Nanobody variants against a DUF3168 domain-containing protein

Target, a DUF3168 domain-containing protein: MNISEELQRYLYAKLRTVPEVLTLAGGRVYDRVPDNATFPYVSFGPSDIVDDGAECIEAETHTIQLDVWSRAVGKGECKNITDGVKKALIRDTPALSDNAIVEMTVPYCQVVTDPDGLTSHGIIQVEIKVEIA

Starting nanobody (VHH): QVQLVESGGGLVQPGGSLRLSCAASGFTFDEFAMNWVRQPPGKGLEWVSGISDDGDVKTYADSVEGRFTIIRDNDKKMVYLQMTSLKTEDTAVYYCARYKDYSGDQPRWHEGQGTQVTVSS

Predicted starting complex, target first:
Amino acid sequence: MNISEELQRYLYAKLRTVPEVLTLAGGRVYDRVPDNATFPYVSFGPSDIVDDGAECIEAETHTIQLDVWSRAVGKGECKNITDGVKKALIRDTPALSDNAIVEMTVPYCQVVTDPDGLTSHGIIQVEIKVEIA
Amino acid sequence: QVQLVESGGGLVQPGGSLRLSCAASGFTFDEFAMNWVRQPPGKGLEWVSGISDDGDVKTYADSVEGRFTIIRDNDKKMVYLQMTSLKTEDTAVYYCARYKDYSGDQPRWHEGQGTQVTVSS
């Protein structure tokens, strides 16, 4: 299993344990959002991999975007879920099966309203530094 | 109609145990996450624990983690809260709850009448 697949599987399982995701979003976490998905939910957005600096050590920095989607009135529901996800991820030090996670951070986190004026969108960018075994 | 009926509350000494029960009806129970929320005297509702629709994922408030266990039985349409190592700050009315929607800055719940838990020496 490649590192990106392991990271996504880890994040999927972790996100379902986040209290706000379970209670407010019913544990709805998607890689591919189904037609007519029930709001609110969390989805996996774009991901990216960058070689991380040290020539004597094989390491990668993965950036994975998480998207929170809400159609409640105002931003409160979306902010609550988004903040819960951020809190859970910054307190965690996950272990992968074959590789070591050195660090996991959330350098970017914002809640916005989509152009339709009806959908709140939480954008969470997760940075994960992996030391390759 | 969503109906939730809590039972099993009572008076217990610190360090004691109780098991709360909730009977659910009026909705497709196995399609919804279920929760326990509580209201301490003179305070608002406080979320305690949640469980996924299939029971595979359980979450707890920091204040009760390691002491409380949430369980569901989808065949019987029941939710339980096994409480151990009870403390005086656990004194509250406990409600079985299904998330309804979000209004203003707070979640709203479908909830039953509640069951009183009193932890006192």

The target site comprised helical residues R16, T17, P19, L22, T23, L24, G76, E77 and N80, and loop residues G26, G27, R28 and T38. Initially, nanobody N35, W47, V57 and T59 lay along the target's R16 to T23 stretch, while nanobody Y99 and Y102 hydrogen-bonded to target E77 and N80, respectively.

Numbering ran sequentially along each chain, without an antibody scheme. Each candidate carried replacements in the parent sequence, the best nanobody up to that point. All structures, gains, losses and unchanged outcomes were computed estimates, not measurements.

1. V57W was expected to hurt greatly. Valine had rested against target R16 and T17, whereas the tryptophan variant could not be placed reliably. The indole was probably too bulky for that space, and the starting sequence was retained.

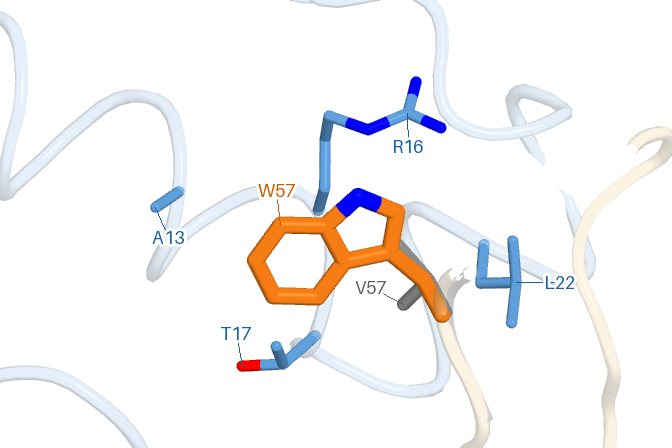
V57W overlaid on the parent pose near target R16, T17 and L22, with the old side chain gray, the new one orange and target residues blue. In every panel, a dashed line is a polar contact in that particular model; the text follows the consensus of the predictions, so the two can differ.

2. For S52T with T59L, the predicted effect was positive. Serine had only grazed target R16 and L22, but T52 contacted both and hydrogen-bonded to R16. L59 kept threonine's contacts with target T17, P19 and L22, a largely nonpolar patch that plausibly suited leucine better. This comparison did not separate the replacements, and both entered the parent sequence.

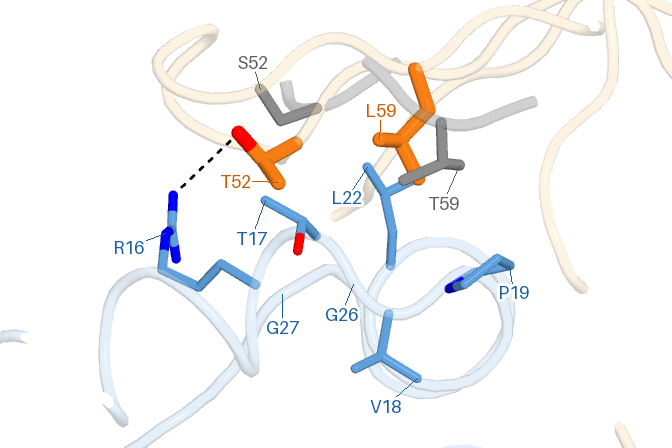
S52T and T59L with target R16, T17, P19 and L22.

3. D53I was expected to help. Aspartate had scarcely reached target R16 and G26, while isoleucine settled against G26 and formed a backbone-to-backbone hydrogen bond with it. A nonpolar side chain may have let the main chains approach. Nanobody D56 gained a salt bridge to target R16 as T52 lost its hold on that arginine. D53I was carried forward.

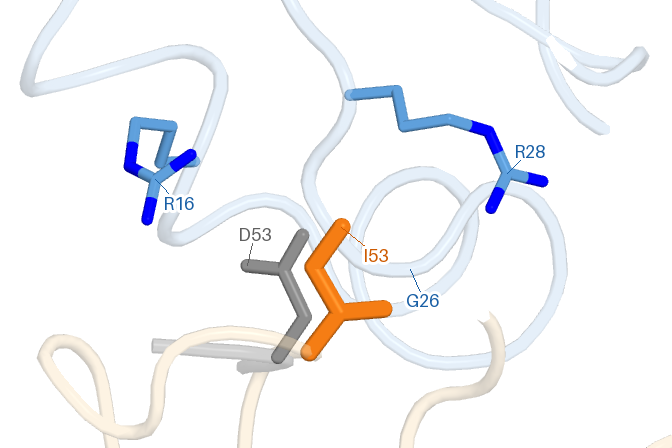
D53I beside target R16, G26 and R28.

4. G50Y with T52H had a strongly negative predicted effect and was dropped. G50 had brushed target L22, and T52 had lain against target L22 and G26. No dependable binding arrangement emerged, perhaps because one or both rings crowded this close approach.

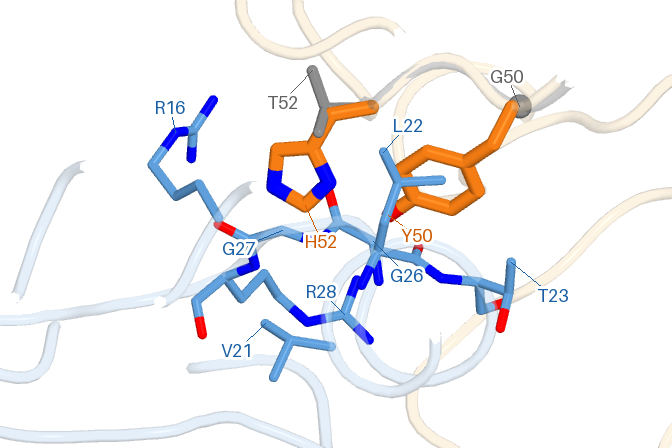
G50Y and T52H overlaid on the parent pose near target L22, T23 and G26.

5. A33W plus V57S was expected to hurt severely and was not kept. A33 had contacted target L22, and V57 target R16 and T17, but the candidate's placement was uncertain. Tryptophan may not have fitted in alanine's space, although a cost from the polar serine could not be excluded.

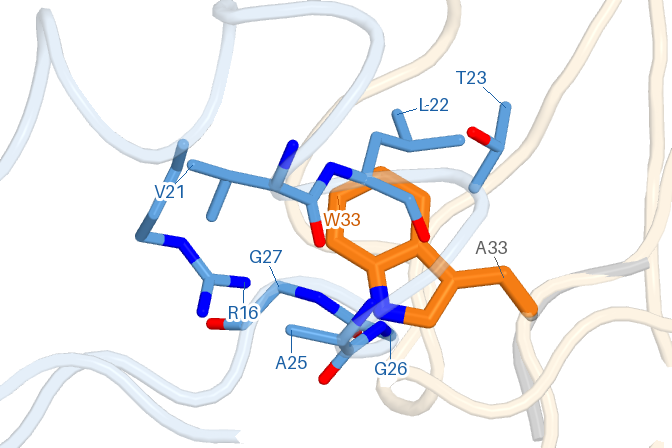
A33W overlaid on the parent pose near target L22, A25 and G26.

6. The predicted effect of I53D with D56S was negative, so the parent sequence stood. Restoring aspartate removed the contact and backbone hydrogen bond with target G26, consistent with candidate 3. S56 offered target R16 a hydrogen bond in place of a salt bridge. Nanobody E31 also lost its backbone hydrogen bond to target R28, and nanobody Y102 its packing against target N80.

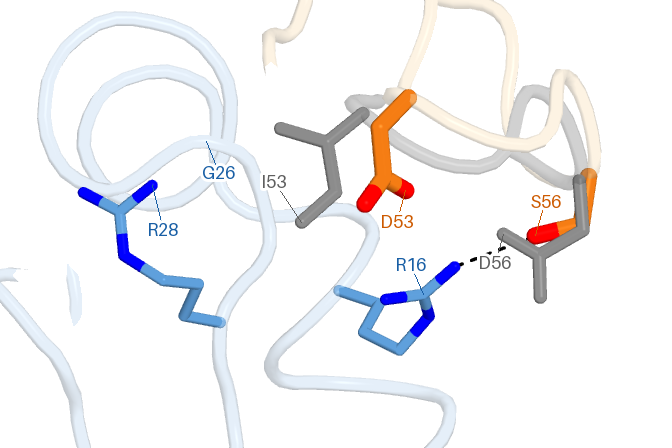
I53D and D56S with target R16, G26 and R28.

7. K58T was expected to make little difference. Neither lysine nor threonine made lasting contact with the target, which probably explained why losing the charge hardly mattered. The parent sequence kept K58.

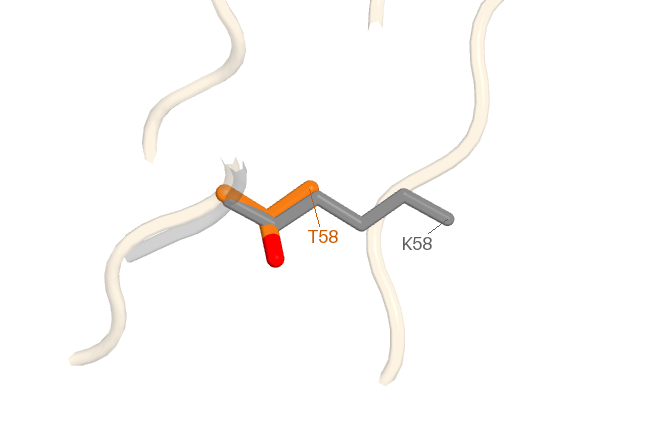
K58T, with no target residue close enough to be drawn.

8. D54E and V57K together were expected to hurt substantially, and neither was retained. D54 had formed a salt bridge with target R16, and V57 had touched the same arginine and neighboring T17. No reliable complex was predicted. Lysine may have repelled the arginine, or the longer glutamate may have misaligned the bridge.

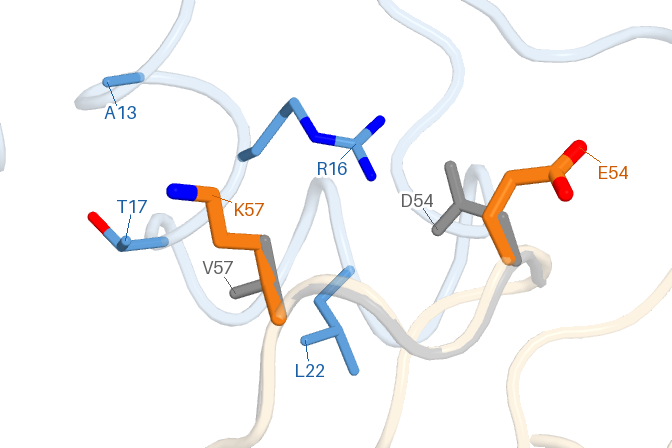
D54E and V57K overlaid on the parent pose near target R16 and T17.

9. G50D with I51T gave a large negative predicted effect and was set aside. Both original residues had only skimmed target L22, so lost contacts did little to explain why the candidate could not be positioned with confidence. A carboxylate beside that leucine was one possible cause.

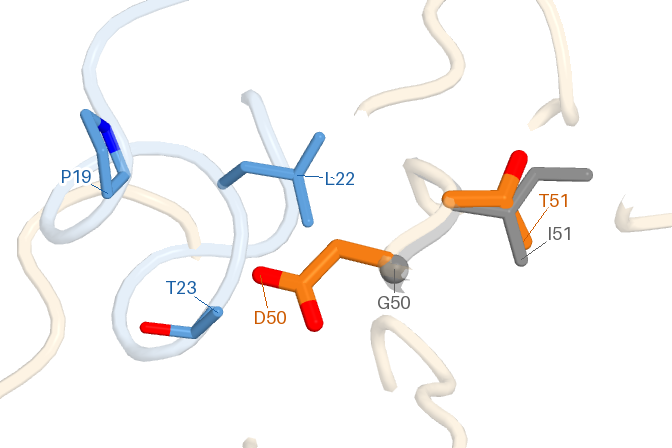
G50D and I51T overlaid on the parent pose near target P19, L22 and T23.

10. L59T was expected to hurt greatly, and leucine stayed. Threonine kept target L22 and hydrogen-bonded to the T17 backbone, but gave up packing against T17 and P19. Nanobody W47 gained contact with target P19 and T23, and nanobody D62 a salt bridge to target R91. Meanwhile, nanobody E31, A33 and I53 lost interactions with target R28, L22 and G26, respectively. This single reversion suggested that leucine's nonpolar bulk helped seat the wider interface.

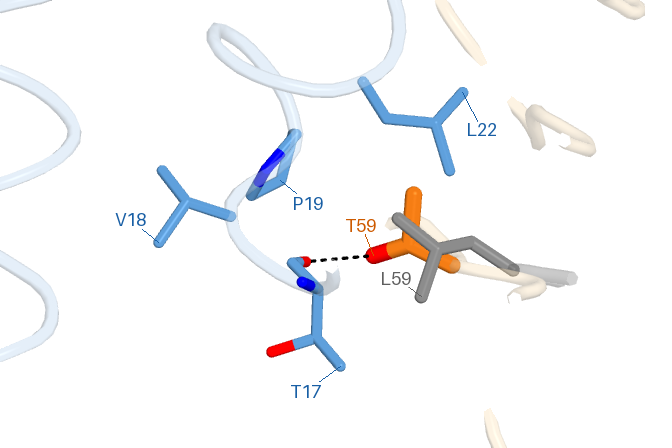
L59T beside target T17, P19 and L22.

11. For D54Y with L59E, the predicted effect was strongly negative, and both were discarded. Tyrosine lost the salt bridge to target R16 and found no stable substitute. Glutamate still reached target T17 and L22 but lost P19, bringing charge to a mostly nonpolar patch. Either replacement could have been costly.

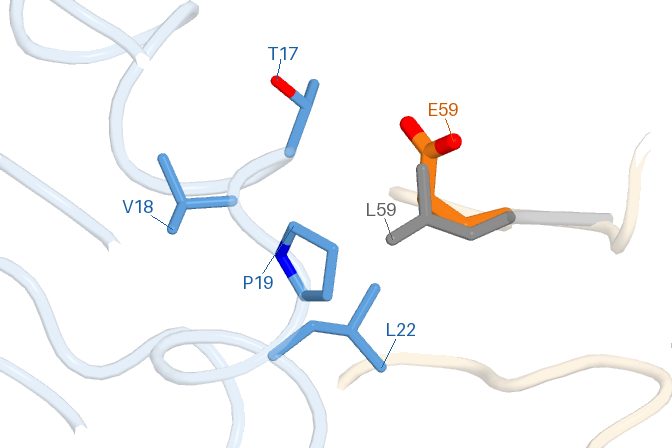
L59E beside target T17, P19 and L22.

12. E31D with Y102L was expected to hurt markedly and was not adopted. D31 lost the backbone hydrogen bond to target R28, keeping only a glancing contact. Y102 had covered target G76, E77 and N80, whereas leucine exchanged G76 for target L24. A flat ring may have fitted better over the helical glycine, though the two effects were not separated.

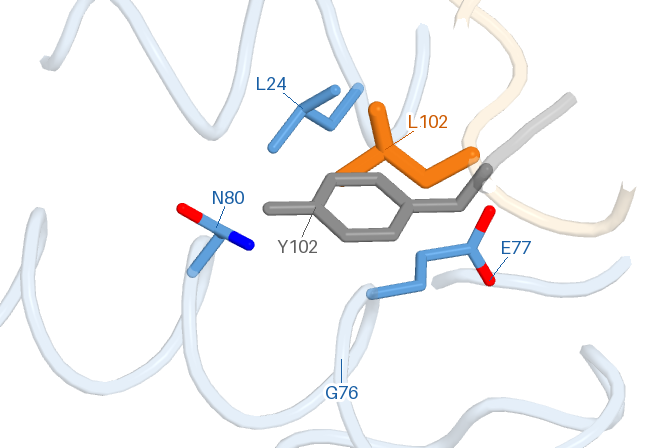
Y102L with target L24, G76, E77 and N80.

13. I51Y plus Y102S had a large negative predicted effect, leaving the parent sequence unchanged. I51 had been marginal to target L22, while Y102 had spanned target G76, E77 and N80. The candidate had no convincing placement, possibly because serine was too short to cover that surface or tyrosine too large at position 51.

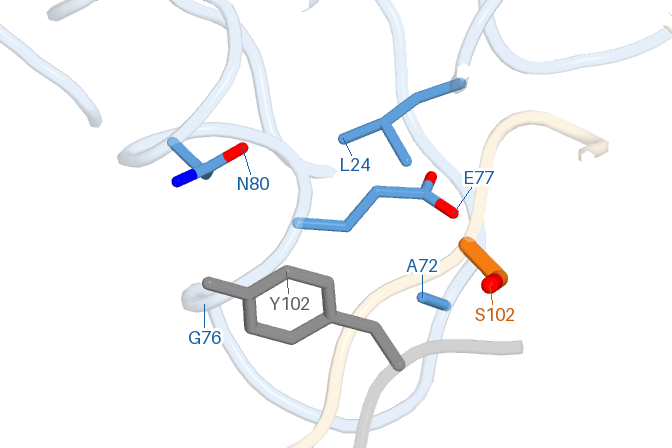
Y102S overlaid on the parent pose near target G76, E77 and N80.

14. G50M with W109G was expected to hurt severely and was dropped. G50 had lightly touched target L22, and W109 target T23 and L24. These faint contacts did not explain the absence of a reliable complex. Methionine might have caused crowding, or glycine might have loosened the nanobody's CDR3 loop.

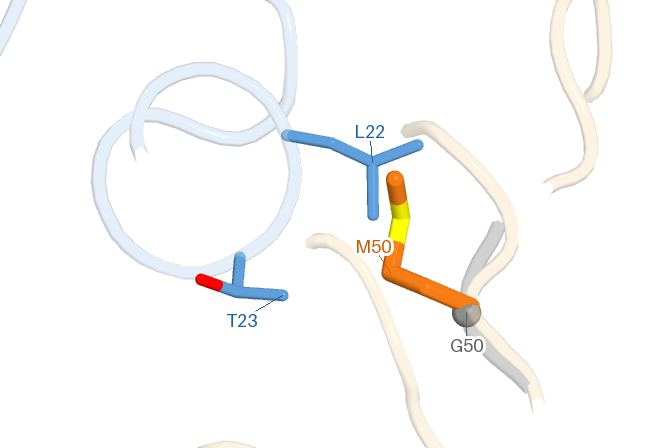
G50M overlaid on the parent pose near target L22 and T23.

15. The predicted effect of K58T with Y102L was strongly negative, and the pair was not kept. K58 had made no lasting contact, whereas Y102 had rested on target G76, E77 and N80. The candidate could not be placed reliably. Because K58T alone had been neutral, loss of the tyrosine was the likely cause.

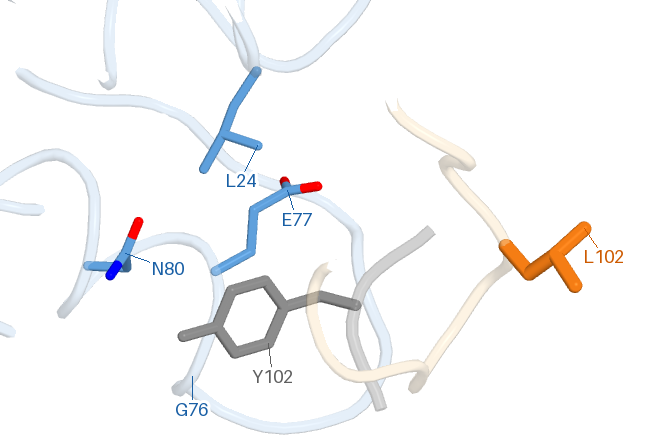
Y102L overlaid on the parent pose near target L24, G76, E77 and N80.

16. V57A with K58T was expected to help, and this candidate became the parent sequence. Valine had pressed against target R16 and T17, but alanine only brushed them and L22, while T58 grazed target T17 and L22. Nanobody T52 regained its contact and hydrogen bond with target R16 and reached target G27. In exchange, nanobody D56 lost its salt bridge to target R16, and L59 its contact with target L22. Given candidate 7, V57A probably drove the gain, perhaps by giving the arginine room, although the replacements may have cooperated.

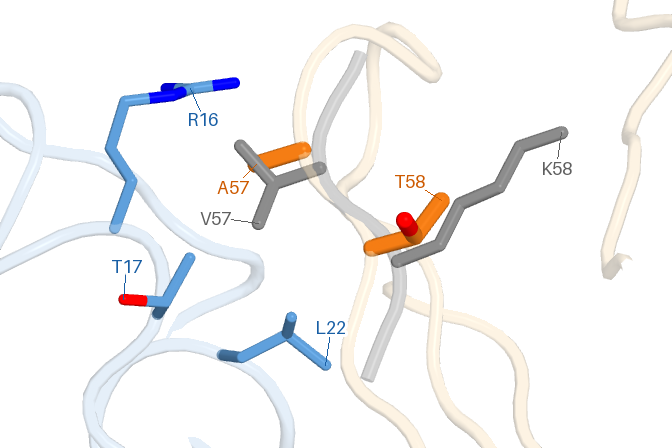
V57A and K58T with target R16, T17 and L22.

17. D54Q with Y102K was expected to hurt greatly and was discarded. D54 had paired with target R16, and Y102 had contacted target L24, G76, E77 and N80. No trustworthy arrangement remained, plausibly because glutamine lacked the negative charge, lysine lacked the aromatic face, or both.

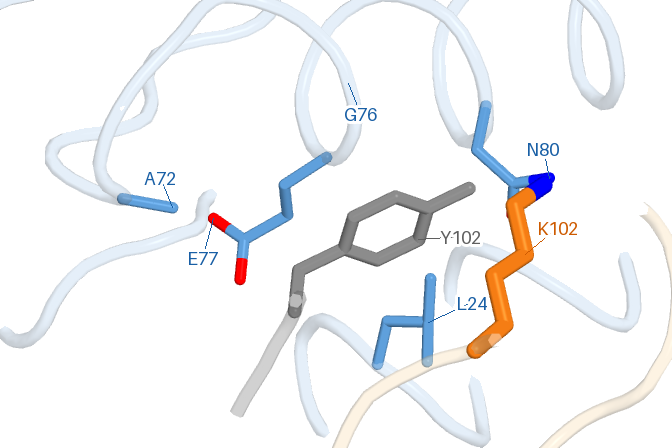
Y102K overlaid on the parent pose near target L24, G76, E77 and N80.

18. For D56E with Y102L, the predicted effect was large and negative, so neither was carried forward. D56 had only skirted target R16, whereas Y102 had lain across target L24, G76, E77 and N80. The candidate's position was uncertain. Candidate 15 pointed to Y102L as the likelier cause, but D56E was never tested alone.

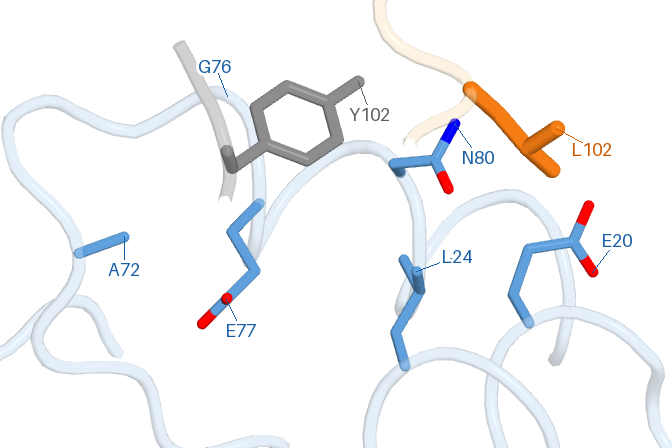
Y102L overlaid on the parent pose near target E20, L24, G76, E77 and N80.

Candidate 16 was the best overall. It carried S52T, D53I, V57A, K58T and T59L, whose combined predicted effect relative to the start was strongly positive, and its interface was modelled with confidence.

Final nanobody: QVQLVESGGGLVQPGGSLRLSCAASGFTFDEFAMNWVRQPPGKGLEWVSGITIDGDATLYADSVEGRFTIIRDNDKKMVYLQMTSLKTEDTAVYYCARYKDYSGDQPRWHEGQGTQVTVSS

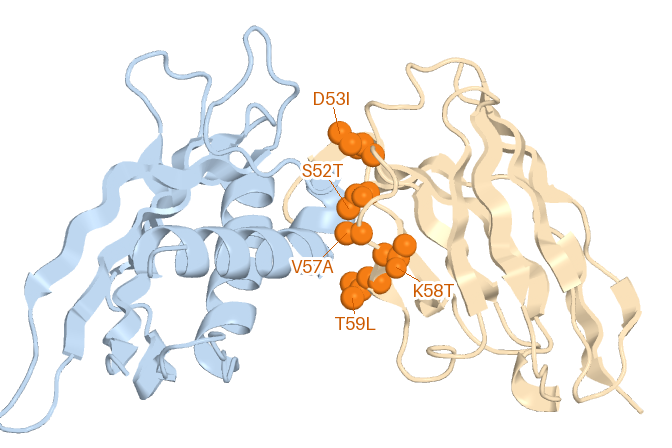
The final complex, with the target pale blue, the nanobody pale orange and side chains that differ from the start as orange spheres.

The predictions favored a binder with nonpolar side chains at positions 59 and 53: leucine against target T17 and P19, and isoleucine against target G26 and R28, with a backbone hydrogen bond to G26. Target R16 was met by polar partners, the hydrogen-bonding T52 and acidic D54, with a small alanine nearby at binder position 57. Tyrosine was favored at 102, across target L24, G76, E77 and N80. Binder Y99 and W109 also contacted target L24, and Y99 hydrogen-bonded to target E77. Binder A33 lay against target L22 and G26, and binder E31 made a backbone hydrogen bond to target R28. Position 58 tolerated lysine or threonine.

The clearest replacements to avoid were tryptophan at 57, threonine at 59, aspartate at 53 and leucine at 102. The predictions also disfavored enlarging binder A33 or G50, replacing D54, and putting charge at 57 or 59, although that evidence came only from paired replacements.